Designing a minibinder against a YqcC family protein

The surface covered by the binder is a patch of helices and neighboring loops on a YqcC family protein from Alteromonadaceae, with hydrophobic side chains bordered by charged ones. All structures and binding effects described here are computational predictions, and none is an experimental result.

Target sequence: MQARYSHYAMLADAVLEIEREMRRLALWTPEGSENVPTAQQLSSTEPFCIDTLHFPQWIQFVLLEKIRVLIEADAELPARSDIAPMAEEYFRPIPLSTDRLVEMIRELDRLITEA

Starting binder, 76 residues: MTFAELLAEFKRLFEEIEERGSELLKWIFKNSLRYFERRFEESGGDDEEAEEAVYEQLREMVDFLERVLARIEASR

A model of the two together, with the target as the first chain:
Amino acid sequence: MQARYSHYAMLADAVLEIEREMRRLALWTPEGSENVPTAQQLSSTEPFCIDTLHFPQWIQFVLLEKIRVLIEADAELPARSDIAPMAEEYFRPIPLSTDRLVEMIRELDRLITEA
Amino acid sequence: MTFAELLAEFKRLFEEIEERGSELLKWIFKNSLRYFERRFEESGGDDEEAEEAVYEQLREMVDFLERVLARIEASR
Repeated sequence: MQARYSHYAMLADAVLEIEREMRRLALWTPEGSENVPTAQQLSSTEPFCIDTLHFPQWIQFVLLEKIRVLIEADAELPARSDIAPMAEEYFRPIPLSTDRLVEMIRELDRLITEA
Repeated sequence: MTFAELLAEFKRLFEEIEERGSELLKWIFKNSLRYFERRFEESGGDDEEAEEAVYEQLREMVDFLERVLARIEASR
């Protein structure tokens, strides 16, 4: 009970740190923006992560939301998370200093996989 | 490679993600797989009817996924 609560607290902190860094890098879509994906777009089979604008929104609207829902529901976490390698490949050709963001995502991967 | 061949390659790479148990990667690429399957069906399974832009998207997605899986393997 206390160990699981402490682990969820670490996950919640990791989620907040990723949000903070994405906002700093201007990768976060502001609330009320016309660029916020609709529910239909999020359930669409449209390609995701082909360009720089889709992967950050997937993080914001799918990944982090999924983790928050799992924490709030006291649900089991996925057995394995490999998002950091994907983030490394996505950001590699992009002229932004994303090393810190990638390391925060790697910490998220570790917390999910070790749970 | 034809559209059908690229789609088959994407499916094989997606099976590697499933075998690894990478549920979050599976979630990301499952929607993309559904999209390309739907576009192929809409063309009647005919590569000549597939839009060039959709073919290029599929090519780029396959290349990207191959690089992601290679990076995962290198870190093991």

At the start, the binder's second helix lies across target Trp58, Leu63 and Met86 and reaches the loop around target Pro47. Its third helix runs along target Pro85, Glu88 and Glu89. Each step changes the best binder so far, called the parent sequence, and only an improvement replaces that parent. Changes always refer to binder residues.

Step 1. Gly21Gln and Leu25Phe are made together. Gly21, in the loop before the second helix, grazes target Arg80, while Leu25 rests against target Asp82 and Met86. The pair is predicted to render the binder far less potent at binding. No reliable placement on the target emerges. The loop may need glycine's flexibility, or phenylalanine may be too bulky, but the two effects cannot be separated.

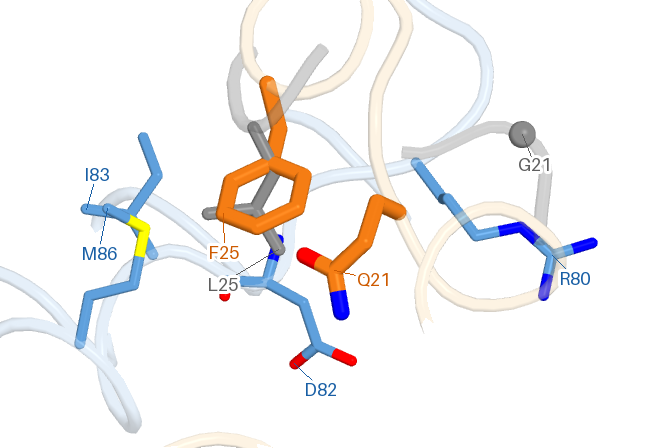
Gly21Gln and Leu25Phe near target Arg80, Asp82 and Met86, with old side chains gray, new ones orange and target residues blue. In every panel, a dashed line is a polar contact in that particular model; only those that persist from model to model count as bonds in the text.

Step 2. Ile72His replaces a third-helix residue that sits against target Asp82 and Pro85. The change greatly weakens predicted binding, and the complex can no longer be modelled with confidence. A polar ring is probably a poor substitute for an aliphatic side chain against the nonpolar face of proline.

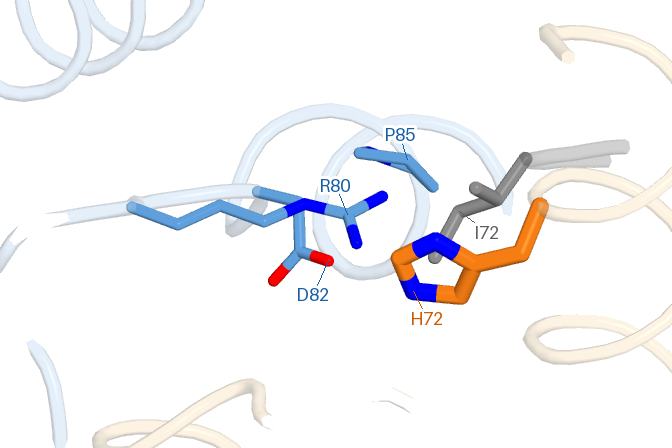
Ile72His beside target Arg80, Asp82 and Pro85.

Step 3. Ser22Tyr accompanies Arg67Asn. Ser22, in the loop, hydrogen-bonds to target Asp82, and Arg67, in the third helix, forms a salt bridge with target Glu89 near the like-charged target Arg92. Compared with the parent sequence, the pair produces roughly equivalent predicted binding and is not kept. Tyr22 leans on target Arg80, Asn67 hydrogen-bonds to Glu89, and binder Arg20 loses its backbone hydrogen bond to Arg80. Gains and losses may simply cancel.

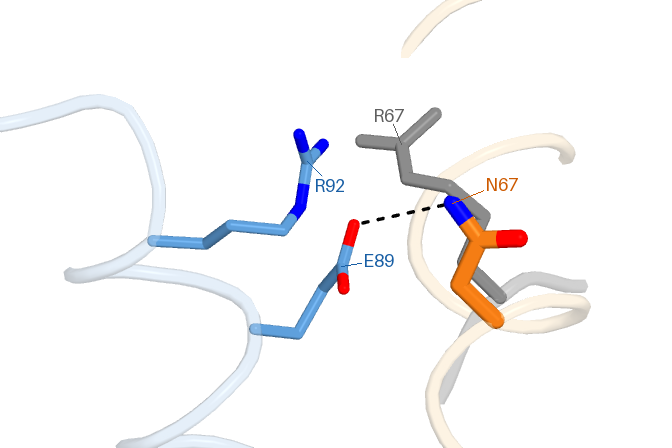
Arg67Asn with target Glu89 and Arg92.

Step 4. The binder is altered by Arg34Glu, at a second-helix position with no lasting target contact. Its modelled grip stays about as it was. Glu34 finds no partner either, which probably explains why reversing the charge matters so little.

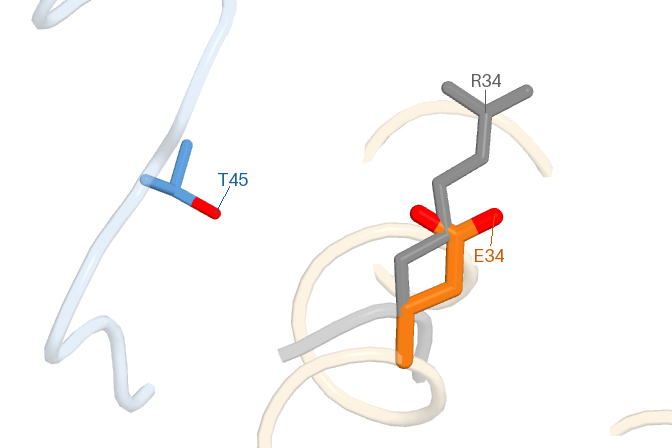
Arg34Glu near target Thr45.

Step 5. Arg34His replaces the same unengaged arginine. It is predicted to render the binder neither more nor less potent. His34 also stays clear of the target, and small contact shifts elsewhere bring no net benefit. The starting design remains the parent sequence.

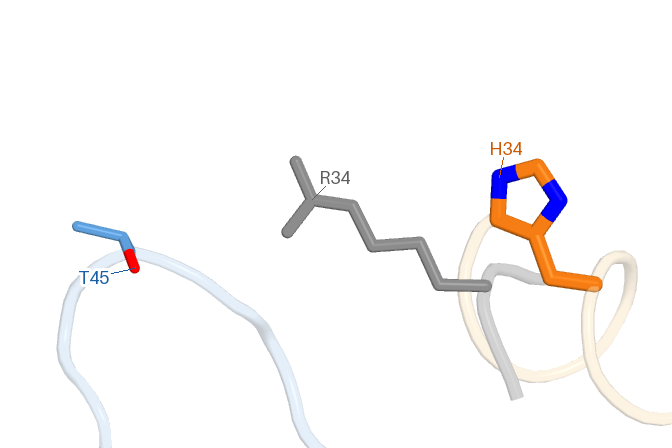
Arg34His near target Thr45.

Step 6. Gln57Glu and Phe64Tyr both fall in the third helix. Gln57 has no regular partner, whereas Phe64 nestles against target Met86, Glu89 and Tyr90. Together they sharply weaken predicted binding, leaving no dependable pose. Burying tyrosine's hydroxyl could be costly, although the added negative charge at position 57 could also be responsible.

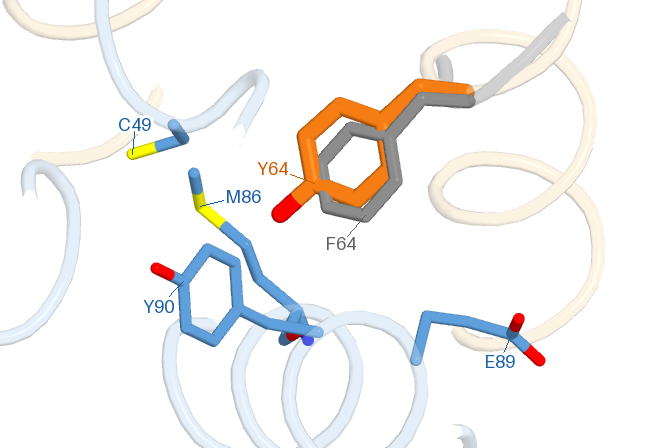
Phe64Tyr, overlaid on the parent's pose, with target Cys49, Met86, Glu89 and Tyr90.

Step 7. Glu23Arg is paired with Val68Ile. Glu23, early in the second helix, touches target Pro78, and Val68, in the third, contacts target Met86 and Glu89. Relative to the parent sequence, the pair produces much looser computed binding, with no trustworthy arrangement of the complex. Arginine might be repelled by target Lys66 or Arg80, or isoleucine's extra carbon might crowd Met86.

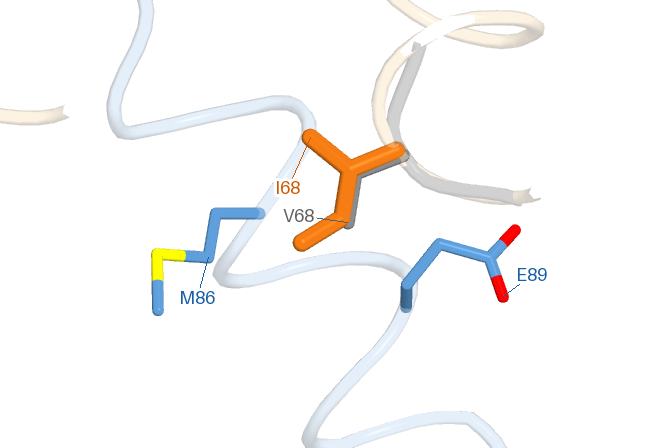
Val68Ile, overlaid on the parent's pose, with target Met86 and Glu89.

Step 8. The binder is altered by Asn31Pro, in the second helix, where asparagine brushes target Ser44 and Thr45. Its predicted grip tightens, and this becomes the parent sequence. Pro31 only skims target Glu46 and Pro47, while target Lys66 trades contact with binder Leu24 for contact with Trp27. These contacts hardly explain the gain. Proline often bends a helix, so it may help this one follow the target's surface.

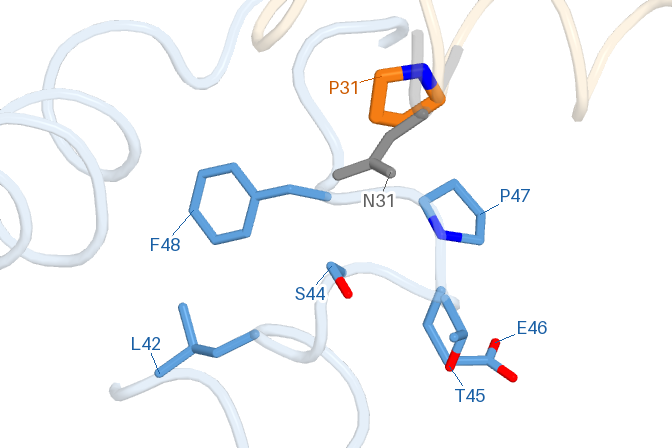
Asn31Pro beside the target loop from Leu42 to Phe48.

Step 9. Arg71Ala shortens a third-helix residue that lies on target Pro85 and forms salt bridges with target Glu88 and Glu89. The change is predicted to render the binder less potent. Ala71 scarcely reaches Pro85 and Glu89. Losing both packing and polar partners evidently outweighs any relief from repulsion by target Arg92.

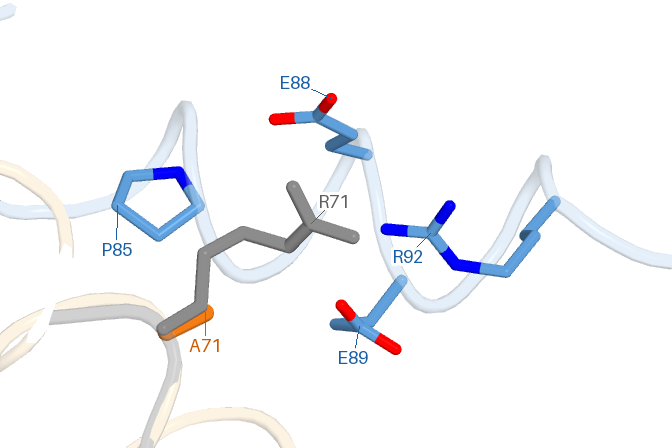
Arg71Ala with target Pro85, Glu88, Glu89 and Arg92.

Step 10. Leu25Phe is combined with Pro31Phe. Leu25 contacts target Asp82 and Met86, and Pro31 lightly touches target Glu46 and Pro47. The pair severely weakens predicted binding, and no credible pose is found. Leu25Phe is shared with step 1, which casts suspicion on extra bulk beside Met86, but it is not tested alone, and this variant also gives up the helpful proline.

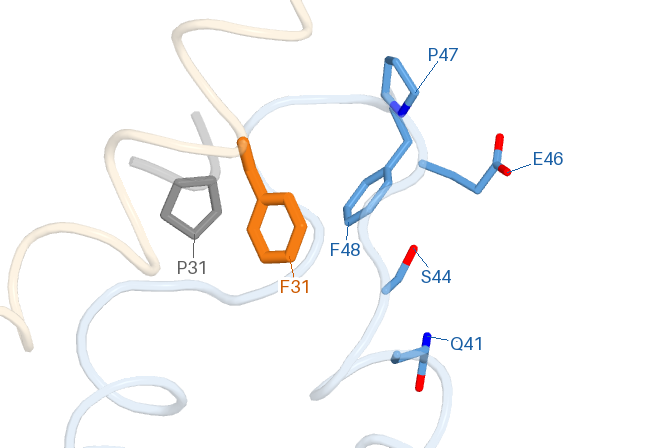
Pro31Phe near target Ser44, Glu46, Pro47 and Phe48.

Step 11. Arg34Asn replaces an arginine that now just grazes target Thr45. Compared with the parent sequence, it produces about equivalent predicted binding and is set aside. Asn34 makes no persistent contact. As with glutamate and histidine, the position seems too peripheral to matter much.

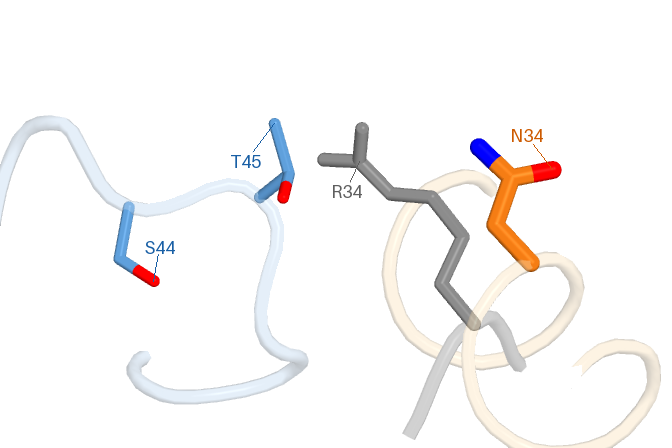
Arg34Asn near target Ser44 and Thr45.

Step 12. The binder is altered by Arg38Lys, farther along the second helix. Arg38 hydrogen-bonds to target Thr45 in the starting design but has no stable contact in the current parent. The computed grip is essentially unchanged, so arginine stays. Lys38 keeps the charge and is equally unengaged, so little seems to be at stake.

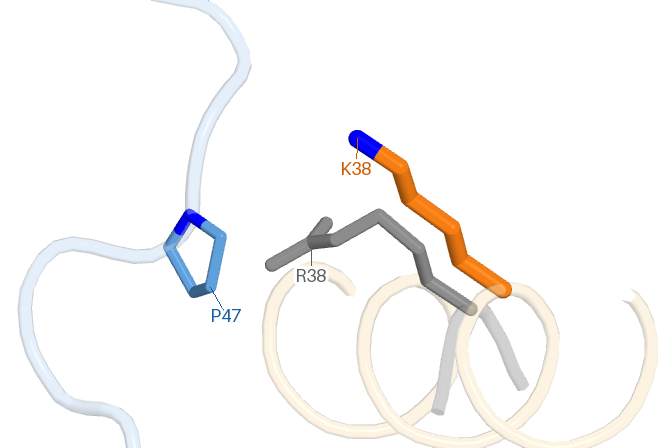
Arg38Lys near target Pro47.

Step 13. Trp27Leu changes a second-helix residue lying against target Trp58, Lys66 and Pro78. It is predicted to render the binder more potent and is carried forward. Leu27 settles against Trp58 and target Val62, and binder Leu24 regains Lys66. The smaller aliphatic side chain probably fits this hydrophobic patch better and lets its neighbor seat properly.

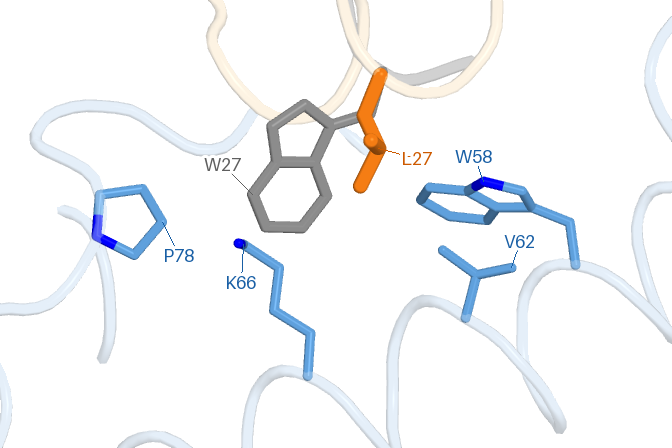
Trp27Leu with target Trp58, Val62, Lys66 and Pro78.

Step 14. Arg67Tyr replaces the arginine that lies along target Glu89 and forms a salt bridge with it. The change drastically weakens predicted binding, and the binder's placement becomes uncertain. Since asparagine is tolerated here in step 3, albeit alongside another change, lost charge is unlikely to be the whole reason. A bulky, rigid ring may fit badly beside Glu89.

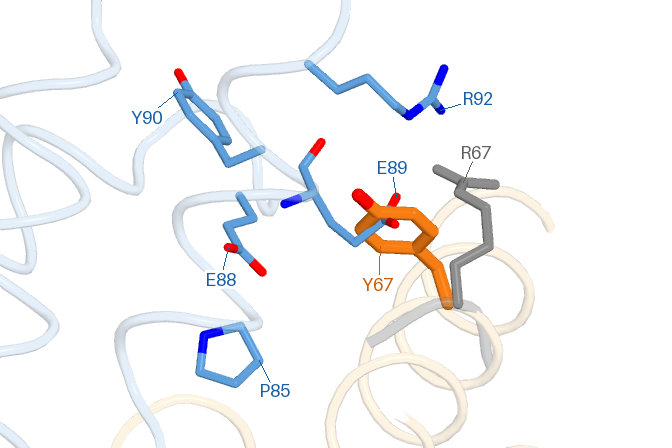
Arg67Tyr, overlaid on the parent's pose, with target Glu89, Tyr90 and Arg92.

Step 15. Pro31Trp and Tyr35His both face the target's Pro47 loop. Pro31 has no consistent contact in this parent, while Tyr35 lies against target Pro47 and Ile50. Set against the parent sequence, the pair produces far looser predicted binding. Trp31 reaches target Glu46, but His35 merely brushes target Cys49, and binder Leu27 loses target Val62. Removing the proline, losing tyrosine's packing, or both could be the cause.

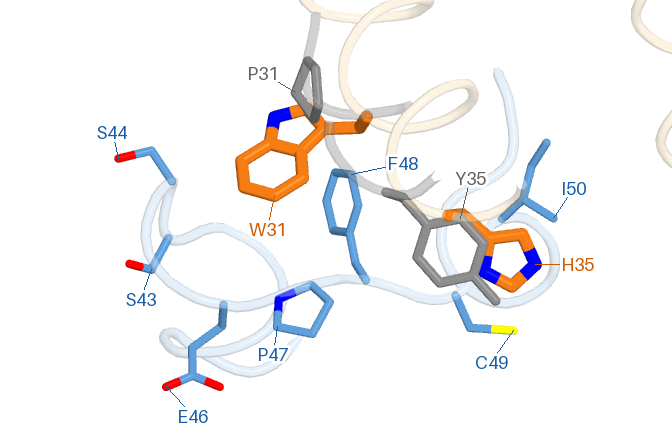
Pro31Trp and Tyr35His with target Glu46, Pro47, Cys49 and Ile50.

Step 16. The binder is altered by Ile72His again, now with Pro31 and Leu27 present. Ile72 still rests on target Asp82 and Pro85. The predicted grip is greatly loosened. This time there is a pose to inspect: His72 hydrogen-bonds to target Arg80 and Asp82 but leaves Pro85. Exposed hydrogen bonds must compete with water, and apparently do not repay the lost nonpolar packing.

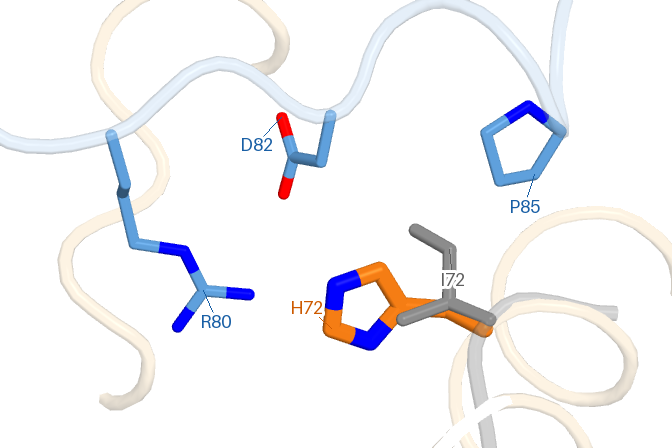
Ile72His in the later parent, with target Arg80, Asp82 and Pro85.

Step 17. Ser22Gln lengthens the loop residue that hydrogen-bonds to target Asp82. It is predicted to render the binder more potent and joins the parent sequence. Gln22 keeps that bond and also lies against Asp82 and target Arg80, while binder Leu27 gains target Lys66 and Leu25 lets go of Asp82. Tyrosine in step 3 reaches Arg80 without bonding to Asp82, so glutamine's advantage may be that it does both.

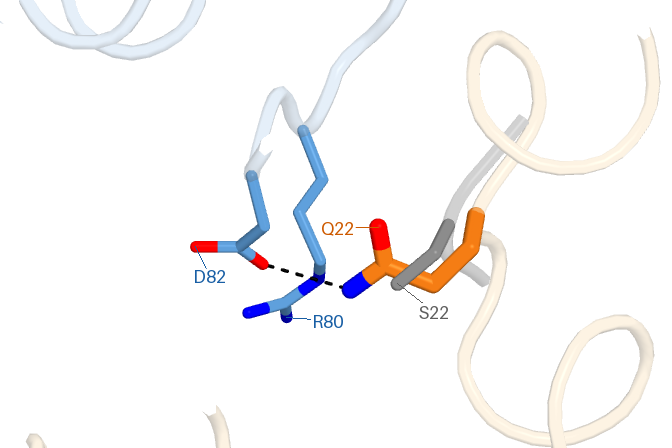
Ser22Gln with target Arg80 and Asp82.

Step 18. Ile28Phe comes with Arg71Asn. Ile28, in the second helix, contacts target Trp58 and Met86, while Arg71 covers target Pro85 and forms salt bridges with target Glu88 and Glu89. The pair strengthens predicted binding, and both changes are kept. Phe28 retains isoleucine's partners and adds target Phe48, Cys49 and Phe55, apparently filling a hydrophobic hollow. Asn71 hydrogen-bonds to both glutamates and the Pro85 backbone, preserving the polar links that alanine lacks without putting a positive charge near target Arg92. Either change, or both, may account for the gain.

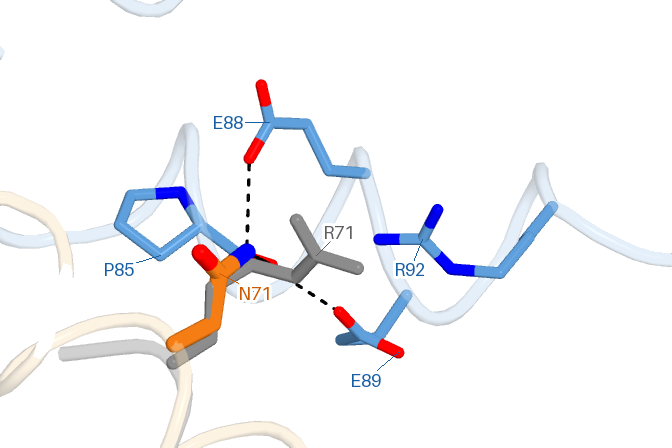
Arg71Asn with target Pro85, Glu88, Glu89 and Arg92.

The best design overall is the one from step 18, carrying Ser22Gln, Trp27Leu, Ile28Phe, Asn31Pro and Arg71Asn. Its interface is modelled with confidence, and it is predicted to bind far better than the starting design.

Final binder: MTFAELLAEFKRLFEEIEERGQELLKLFFKPSLRYFERRFEESGGDDEEAEEAVYEQLREMVDFLERVLANIEASR

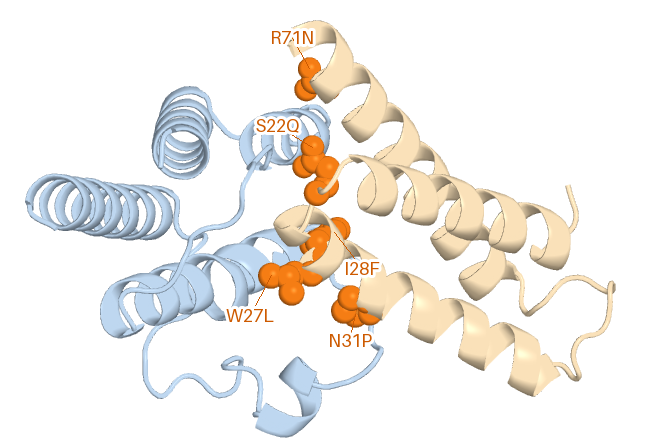
The final complex, with the target pale blue, the binder pale orange and side chains that differ from the start as orange spheres.

For this target, the predictions favor a closely fitted hydrophobic center. Binder Leu24 and Leu27 cover the patch around target Val62, Leu63 and Lys66, with leucine preferred to tryptophan at 27. Binder Leu25, Phe29, Phe64 and Val68 surround target Met86, and Phe28 extends toward target Phe48, Phe55 and Trp58, though its benefit is seen only together with Asn71. Binder position 72 favors isoleucine over histidine against target Pro85.

At the rim, the predictions favor polar side chains that both pack and hydrogen-bond: glutamine at binder position 22 for target Asp82, arginine or possibly asparagine at 67 for Glu89, and asparagine or arginine at 71 for Glu88 and Glu89. Proline at 31 is favored beside the target's Pro47 loop, where Tyr35 also rests. Position 34 tolerates varied polar residues, and 38 accepts lysine.

The clearest changes to avoid are histidine at 72, tyrosine at 67 and alanine at 71. Larger side chains at 25, 64 and 68, aromatic rings at 31, and the changes tried at 21, 23, 35 and 57 also call for caution, although each is predicted to hurt only as part of a pair.